# Editing a minibinder against a FlgD Ig-like domain protein

The target is a FlgD Ig-like domain-containing protein from Nitrospirota.

Target sequence: MDTADAKRKPVQRSQPDLRILSITASPEFYTPQAGSLDFAIEIELPKDLDGATILEVSSLISSPSRRSMRFLSNRQPAGTASAPASSHAGQPEGKPRIAVKLTWDGTDQTRQVVENGKYSYEVRAKLLAVGEKGPRTKMVSWPKRGIIEVR

Starting binder sequence: GKIKEADIFADIEVVESEKFDASLALSRYDGELDVYVSIFPKNEIFSYEELDKLREKLEEEVAKLREIYEDNKEYKDLPDELVDLIEEWLENN

Structure prediction before any mutation:
């Protein structure tokens, strides 16, 4: 054991139990006139969620000059007694997984079609508990980011 | 074999706000360390202009941390050490 860190607490940072496993953007080279861009997002959920728990998946899309262009979000139920329907039905001990889709129509916040360029996206997942005063955040995933080529 | 290209994120909340969740995120690809500001609105009704102004302000703080990192290039291969330095800096500011 190296003692170089004797002056600092040896704190390990662990990833939250809510995780974004993958993001696939289709099509790879996006032309807004040809249709929409779909983000297929695979989420790993913690076990034993309350049936009232809500999964929110959000994305912020930014221009090449780092101006925020569009916010996308989706909310859906997350808590179940059993894992959501999955192609991995043969894994009884694994954490539940859920597929979420976000769709971008290629427009900015004023509904104007964006110019060609390399845009960035950042995705975050969030678990919300529903209470008397509205939803409350229970857990937030680490974000994941990527690039969108608009042509 | 699969050489990992892992995103290593340290998510350190840097601003308490009723409108936005803002955190400092740390990622690493192929030996390149990137420290960036992750900002999300707390709900769908928000000002993009306010979000961008907050990002710009926090990016100025991140630029100071990046300068410290560049001055200590020996820590480039020690992501935990850099994360500790960032946390220590945030505690003092």
């Amino acid at each position: 054991m190296d003692t170089a860190d004797a002056k600092r607490k040896p704190v390990q940072r662990s990833q939250p139990d809510l995780r974004i496993l993958s993001i696939t953007a289709s099509p790879e080279f996006y032309t807004p006139q040809a249709g929409s861009l779909d983000f297929a997002i695979e989420i790993e959920l913690p076990k034993d969620l309350d049936g009232a728990t809500i999964l929110e998946v959000s994305s912020l899309i930014s221009s090449p000059s780092r101006r925020s262009m569009r916010f996308l979000s989706n909310r859906q139920p997350a808590g179940t007694a059993s894992a959501p329907a999955s192609s991995h039905a043969g894994q009884p001990e694994g954490k539940p997984r859920i597929a979420v889709k976000l769709t971008w129509d290629g427009t900015d916040q004023t509904r104007q079609v964006v110019e060609n360029g390399k845009y960035s996206y950042e995705v975050r997942a969030k678990l919300l508990a529903v209470g008397e005063k509205g939803p409350r955040t229970k857990m937030v995933s680490w974000p994941k980011r990527g690039i969108i080529e608009v042509r | 074999g699969k050489i990992k290209e892992a995103d290593i994120f340290a998510d350190i909340e840097v601003v308490e706000s009723e409108k936005f969740d803002a955190s400092l995120a740390l990622s690493r690809y192929d030996g390149e360390l990137d420290v960036y500001v992750s900002i999300f609105p707390k709900n769908e009704i928000f000002s993009y202009e306010e979000l961008d102004k907050l990002r710009e302000k926090l990016e100025e703080e991140v630029a100071k941390l990046r300068e410290i990192y560049e001055d200590n290039k020996e820590y480039k291969d020690l992501p935990d050490e850099l994360v500790d330095l960032i946390e220590e800096w945030l505690e003092n500011n």

All structures and outcomes here are computed predictions, and none has been confirmed by experiment.

## Step 1: A25V and L65I

Problem: Binder A25, on strand 2, grazes target P143, while L65, on helix 1, has no steady contact. Are A25V and L65I expected to increase affinity?

Solution: Yes, an increase is expected, and this variant becomes the current lead. V25 packs against P143 and the binder shifts. Its I3 reaches target I23 and Y121, and its E5 forms a salt bridge with target K144, while its F9 loses its packing against P143 and K144. Valine may fit the proline ring better, but neither edit is tested alone.

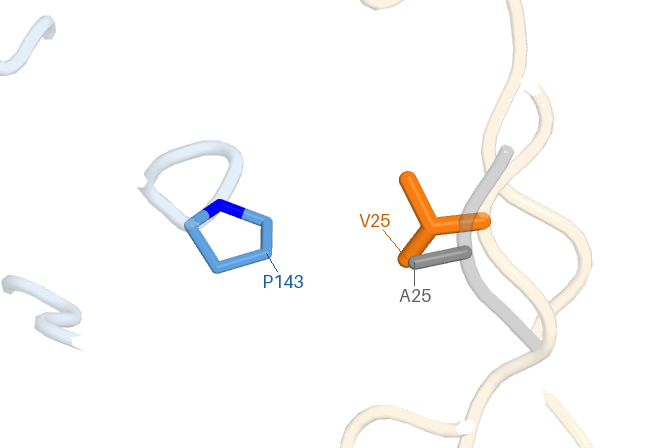
Binder edit A25V beside target P143, with the old side chain gray, the new one orange and the target blue. Only one of the repeated predictions is pictured each time, with dashes for its possible hydrogen bonds; the text counts only contacts that most of the models share.

## Step 2: F9Y and F46T

Problem: Binder F9, on strand 1, brushes target Q12, R13 and W142, and binder loop residue F46 rests on target F71. Does the F9Y/F46T variant lose affinity?

Solution: Yes, predicted affinity is lost. Y9 packs against target W142 and P143, but binder I8, D11 and V25 lose their contacts there, and T46 leaves F71. Crowding by tyrosine or the lost aromatic pairing could be responsible.

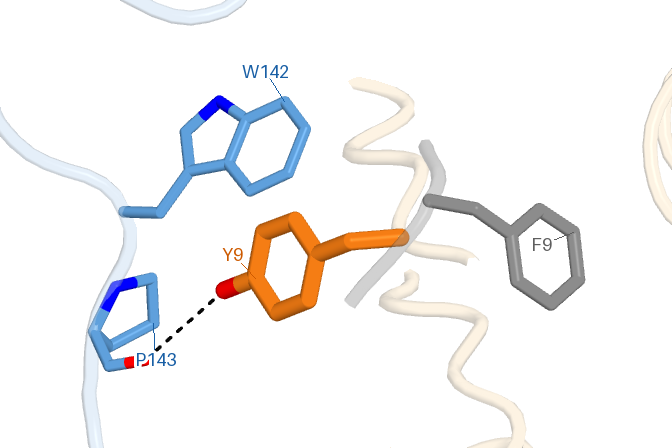
F9Y beside target W142 and P143.

## Step 3: D11M

Problem: Binder D11, on strand 1, lies against target W142. True or false: D11M strengthens binding.

Solution: True, modelled binding improves, and D11M joins the current lead. M11 packs against target W142 and P143 and makes a backbone-to-backbone hydrogen bond with target Q12, although binder I3, V25 and F40 each lose a contact. Flexible, nonpolar methionine probably suits these rings better than charged aspartate does.

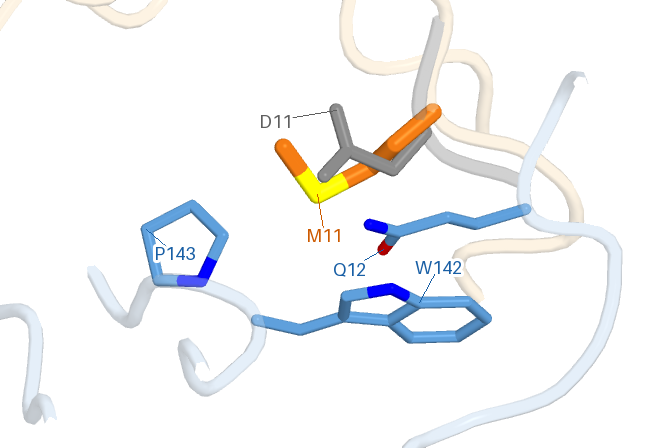
D11M with target Q12, W142 and P143.

## Step 4: E44D

Problem: Binder loop residue E44 just reaches target R75. Is the E44D variant a stronger binder than the current lead?

Solution: No, it is predicted to be equivalent and is not kept. D44 retains the charge and hydrogen-bonds to target S73, perhaps only replacing a bond to water.

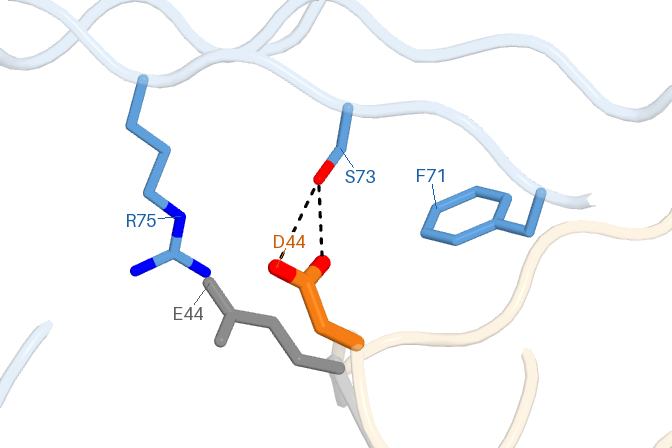
E44D near target F71, S73 and R75.

## Step 5: D52S

Problem: Binder D52, on helix 1, contacts target R67 and hydrogen-bonds to the side chain and backbone of target S68. What is D52S likely to do to binding?

Solution: Likely nothing, so the current lead stays. S52 only skims target M69. Binder Y48 loses contact with S68, and binder R55 trades its hydrogen bonds for packing against target R66. This polar network seems to contribute little net binding.

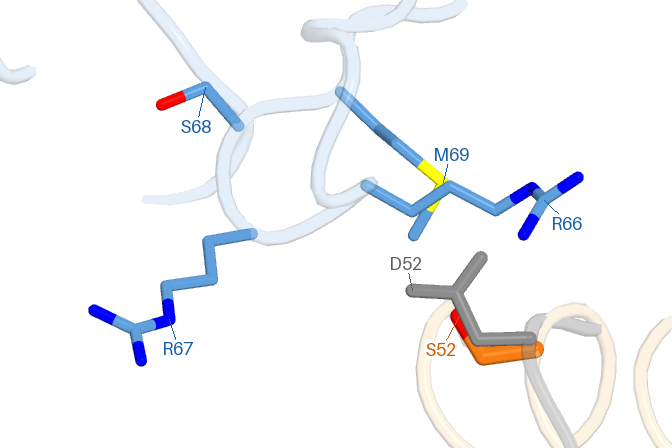
D52S beside target R66, R67, S68 and M69.

## Step 6: I12M and F40Y

Problem: Binder I12, on strand 1, touches target V11. Binder F40, on strand 3, covers target S58, S59, E122, V123 and R124. What is the expected affinity change for I12M with F40Y?

Solution: A large decrease is expected, and the binder docks differently. M12 meets target V140, while Y40 hydrogen-bonds to E122 and reaches target L60 and F71. The original arrangement may not accommodate the added hydroxyl or the loss of branched isoleucine; the two effects cannot be separated.

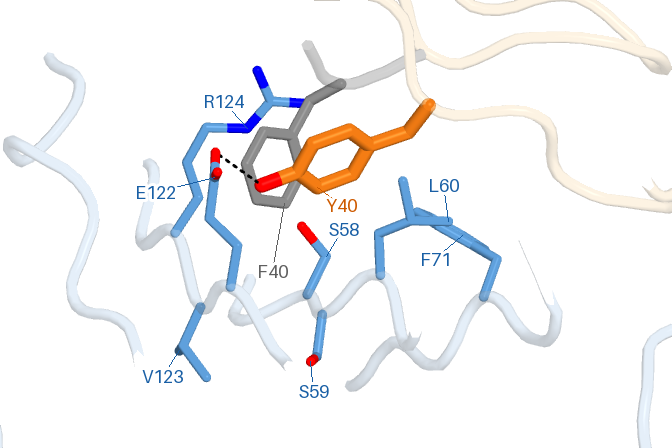
F40Y among target S58, S59, L60, F71, E122, V123 and R124.

## Step 7: L24F and E60K

Problem: Binder L24, on strand 2, and E60, on helix 1, make no lasting target contact. Are L24F and E60K expected to increase affinity?

Solution: No; no change is expected, and neither is kept. The new side chains also stay clear of the target, which probably explains the tolerance.

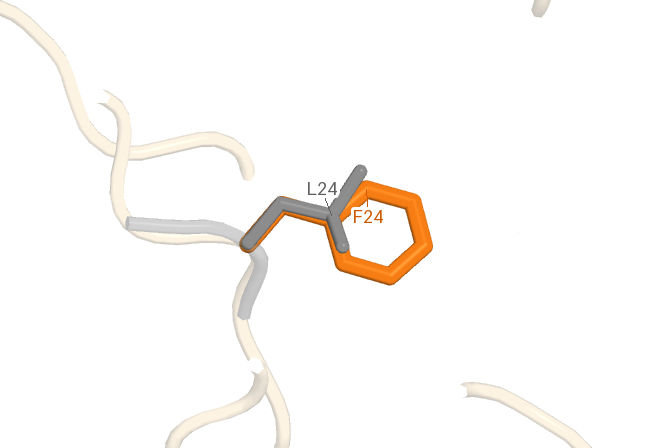
L24F, with no target residue close enough to draw.

## Step 8: Y48Q and L90Y

Problem: Binder Y48, on helix 1, packs against target S68, R70, F71 and Q109 and hydrogen-bonds to the F71 backbone. Binder L90, on helix 2, touches target R8. Does the Y48Q/L90Y variant lose affinity?

Solution: Yes, computed affinity falls. Q48 keeps Q109 and bonds to the S68 backbone but gives up R70 and F71, while Y90 still touches R8. Losing the broad ring at position 48 is a plausible cause, though L90Y may contribute.

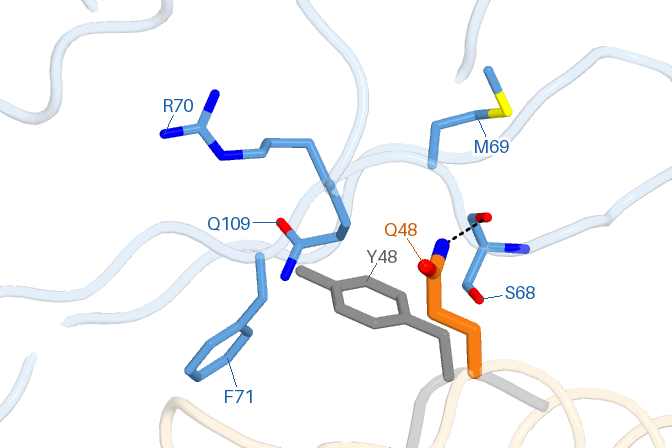
Y48Q with target S68, M69, R70, F71 and Q109.

## Step 9: I39Y

Problem: Binder I39, on strand 3, lightly touches target L60 and E122. True or false: I39Y strengthens binding.

Solution: False; predicted binding gets weaker. Y39 has the same faint contacts, so these do not explain the result.

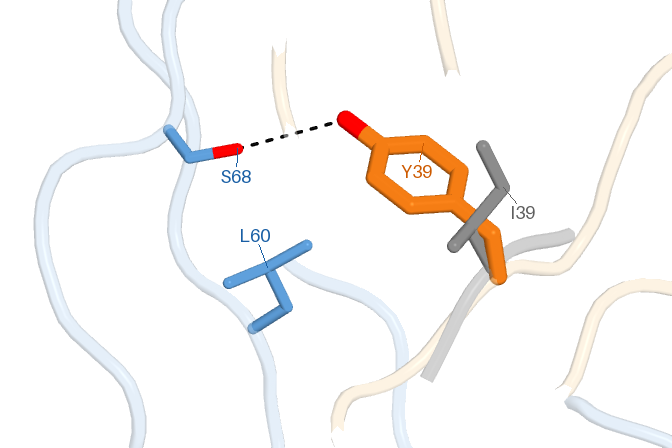
I39Y near target L60 and S68.

## Step 10: D21Y and D52S

Problem: Binder D21, on strand 2, forms a salt bridge with target R124, and binder D52 holds target R67 and S68. Is the D21Y/D52S variant a stronger binder than the current lead?

Solution: No, it is predicted to be weaker. Y21 lies against target R124, K126 and V140, while S52 hardly reaches R67 and S68. Since D52S alone is neutral, the likely cost is trading a charge pair for packing at position 21.

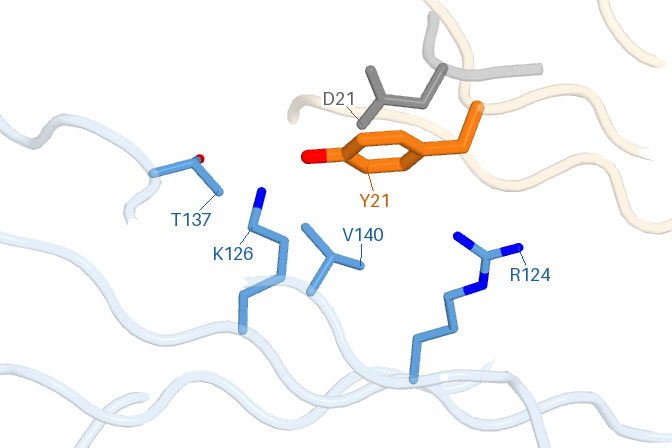
D21Y with target R124, K126, T137 and V140.

## Step 11: E16L and E91Q

Problem: Binder E16, on strand 1, grazes target K9, and binder E91, on helix 2, has no stable target partner. What are E16L and E91Q likely to do to binding?

Solution: Likely diminish it greatly, with the binder modelled in a different orientation. Neither new residue engages the target, so direct contacts explain little. Removing two negative charges may weaken attraction to this basic surface.

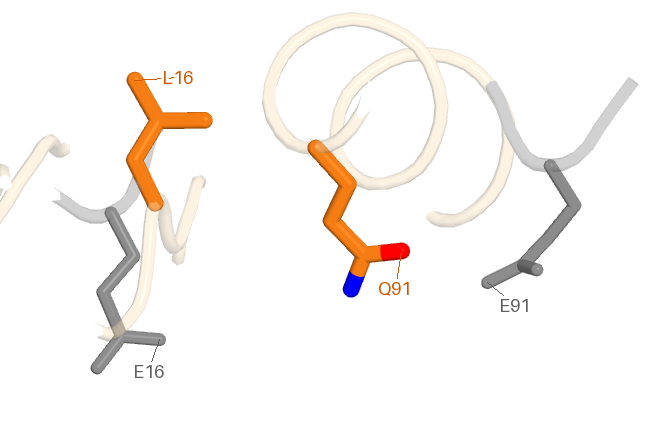
E16L and E91Q, with the old binder overlaid on the new pose and no target residue close enough to draw.

## Step 12: Y36N and E59Q

Problem: Binder Y36, on strand 3, leans on target R145, and binder E59, on helix 1, brushes target R66. What is the expected affinity change for Y36N with E59Q?

Solution: None to speak of is expected, and the current lead stands. N36 still contacts R145, while Q59 lets go of R66. Neither the ring nor this peripheral charge appears essential.

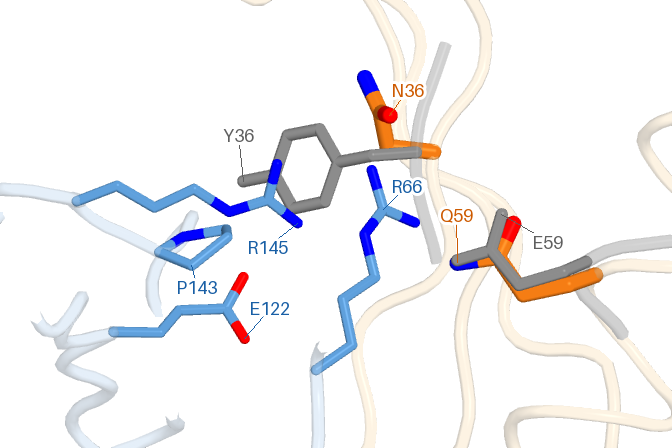
Y36N and E59Q with target R66, E122, P143 and R145.

## Step 13: D34Y and D52S

Problem: Binder D34, on strand 3, forms a salt bridge with target R145, and binder D52 engages target R67 and S68. Are D34Y and D52S expected to increase affinity?

Solution: No; a large decrease is expected. Neither new residue holds the target, the binder shifts, and its Y48 loses contacts with target S68, R70 and the F71 backbone. Because D52S alone is tolerated, the broken salt bridge is the likelier cause, though the edits may compound each other.

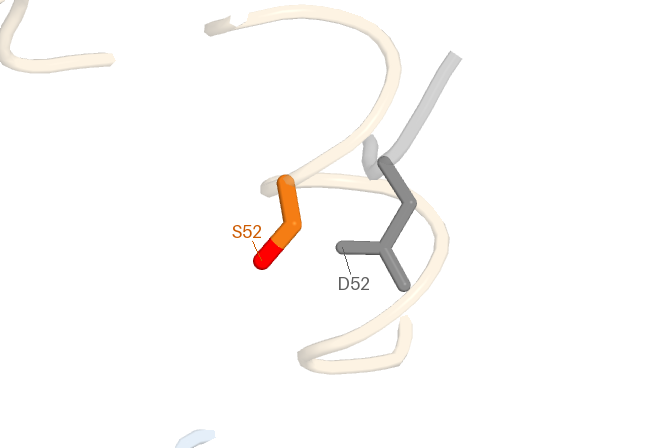
D52S, with the old binder overlaid on the new pose and no target residue close enough to draw.

## Step 14: K64E

Problem: Binder K64, on helix 1, makes no consistent target contact. Does the K64E variant lose affinity?

Solution: No, predicted affinity is preserved, but the edit is not kept. E64 finds no partner either, suggesting that extra negative charge is not enough by itself.

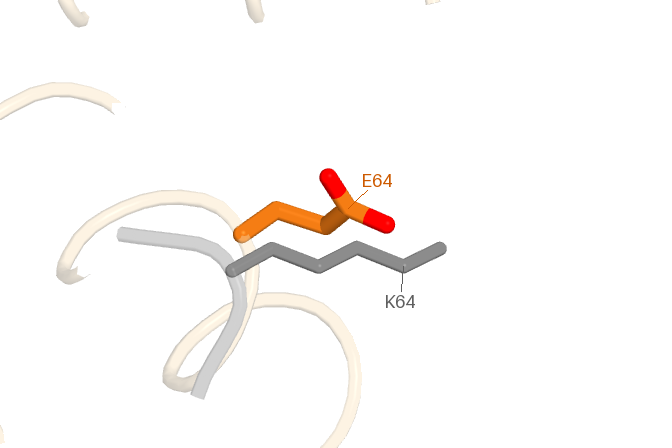
K64E, with no target residue close enough to draw.

## Step 15: E13Y and D80Y

Problem: Binder E13, on strand 1, rests on target K9. Binder D80, on helix 2, holds target R13 through a salt bridge and a backbone hydrogen bond. True or false: E13Y with D80Y strengthens binding.

Solution: False; modelled binding weakens. Y13 adds a backbone hydrogen bond with K9, but Y80 merely packs against R13. The lost charge pair may outweigh the gain, although neither edit is isolated.

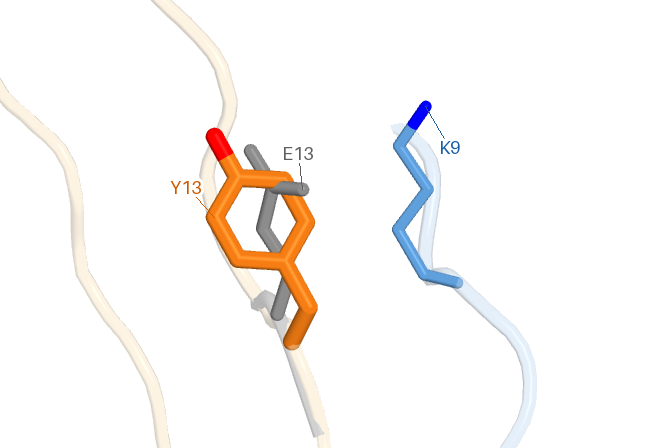
E13Y beside target K9.

## What the predictions favor

The best design comes from step 3 and carries D11M, A25V and L65I. It is predicted to bind far better than the start, with a confidently modelled interface.

Final binder sequence: GKIKEADIFAMIEVVESEKFDASLVLSRYDGELDVYVSIFPKNEIFSYEELDKLREKLEEEVAKIREIYEDNKEYKDLPDELVDLIEEWLENN

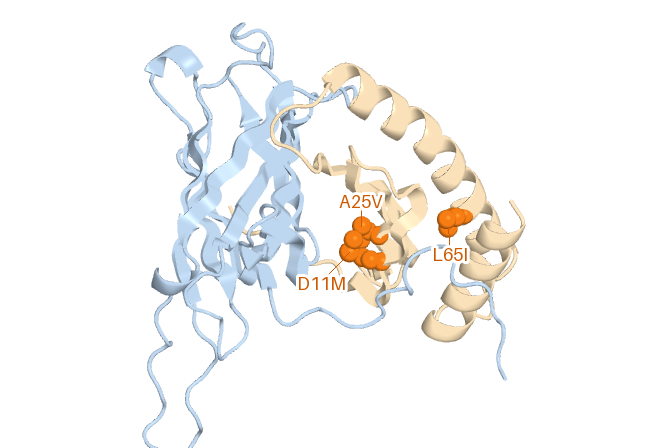
The final complex, with the target pale blue, the binder pale orange and the changed side chains as orange spheres.

The predictions favor nonpolar packing against target W142 and P143, most clearly through methionine at binder position 11. Binder V25 and I65 are supported only as a pair. Binder aromatics F40, F46 and Y48 cover the target's strands around F71 and E122 and appear worth keeping, though each is changed only alongside another edit.

The target's arginines appear to want acidic partners: binder D21 for R124, D34 for R145, and D80, D84 and E87 for R13. The predictions discourage tyrosine at binder positions 21, 34 and 80, judging from paired edits, as well as I39Y and the joint removal of the E16 and E91 charges. Binder positions 24, 36, 44, 52, 59, 60 and 64 can tolerate the replacements tried, without predicted gain.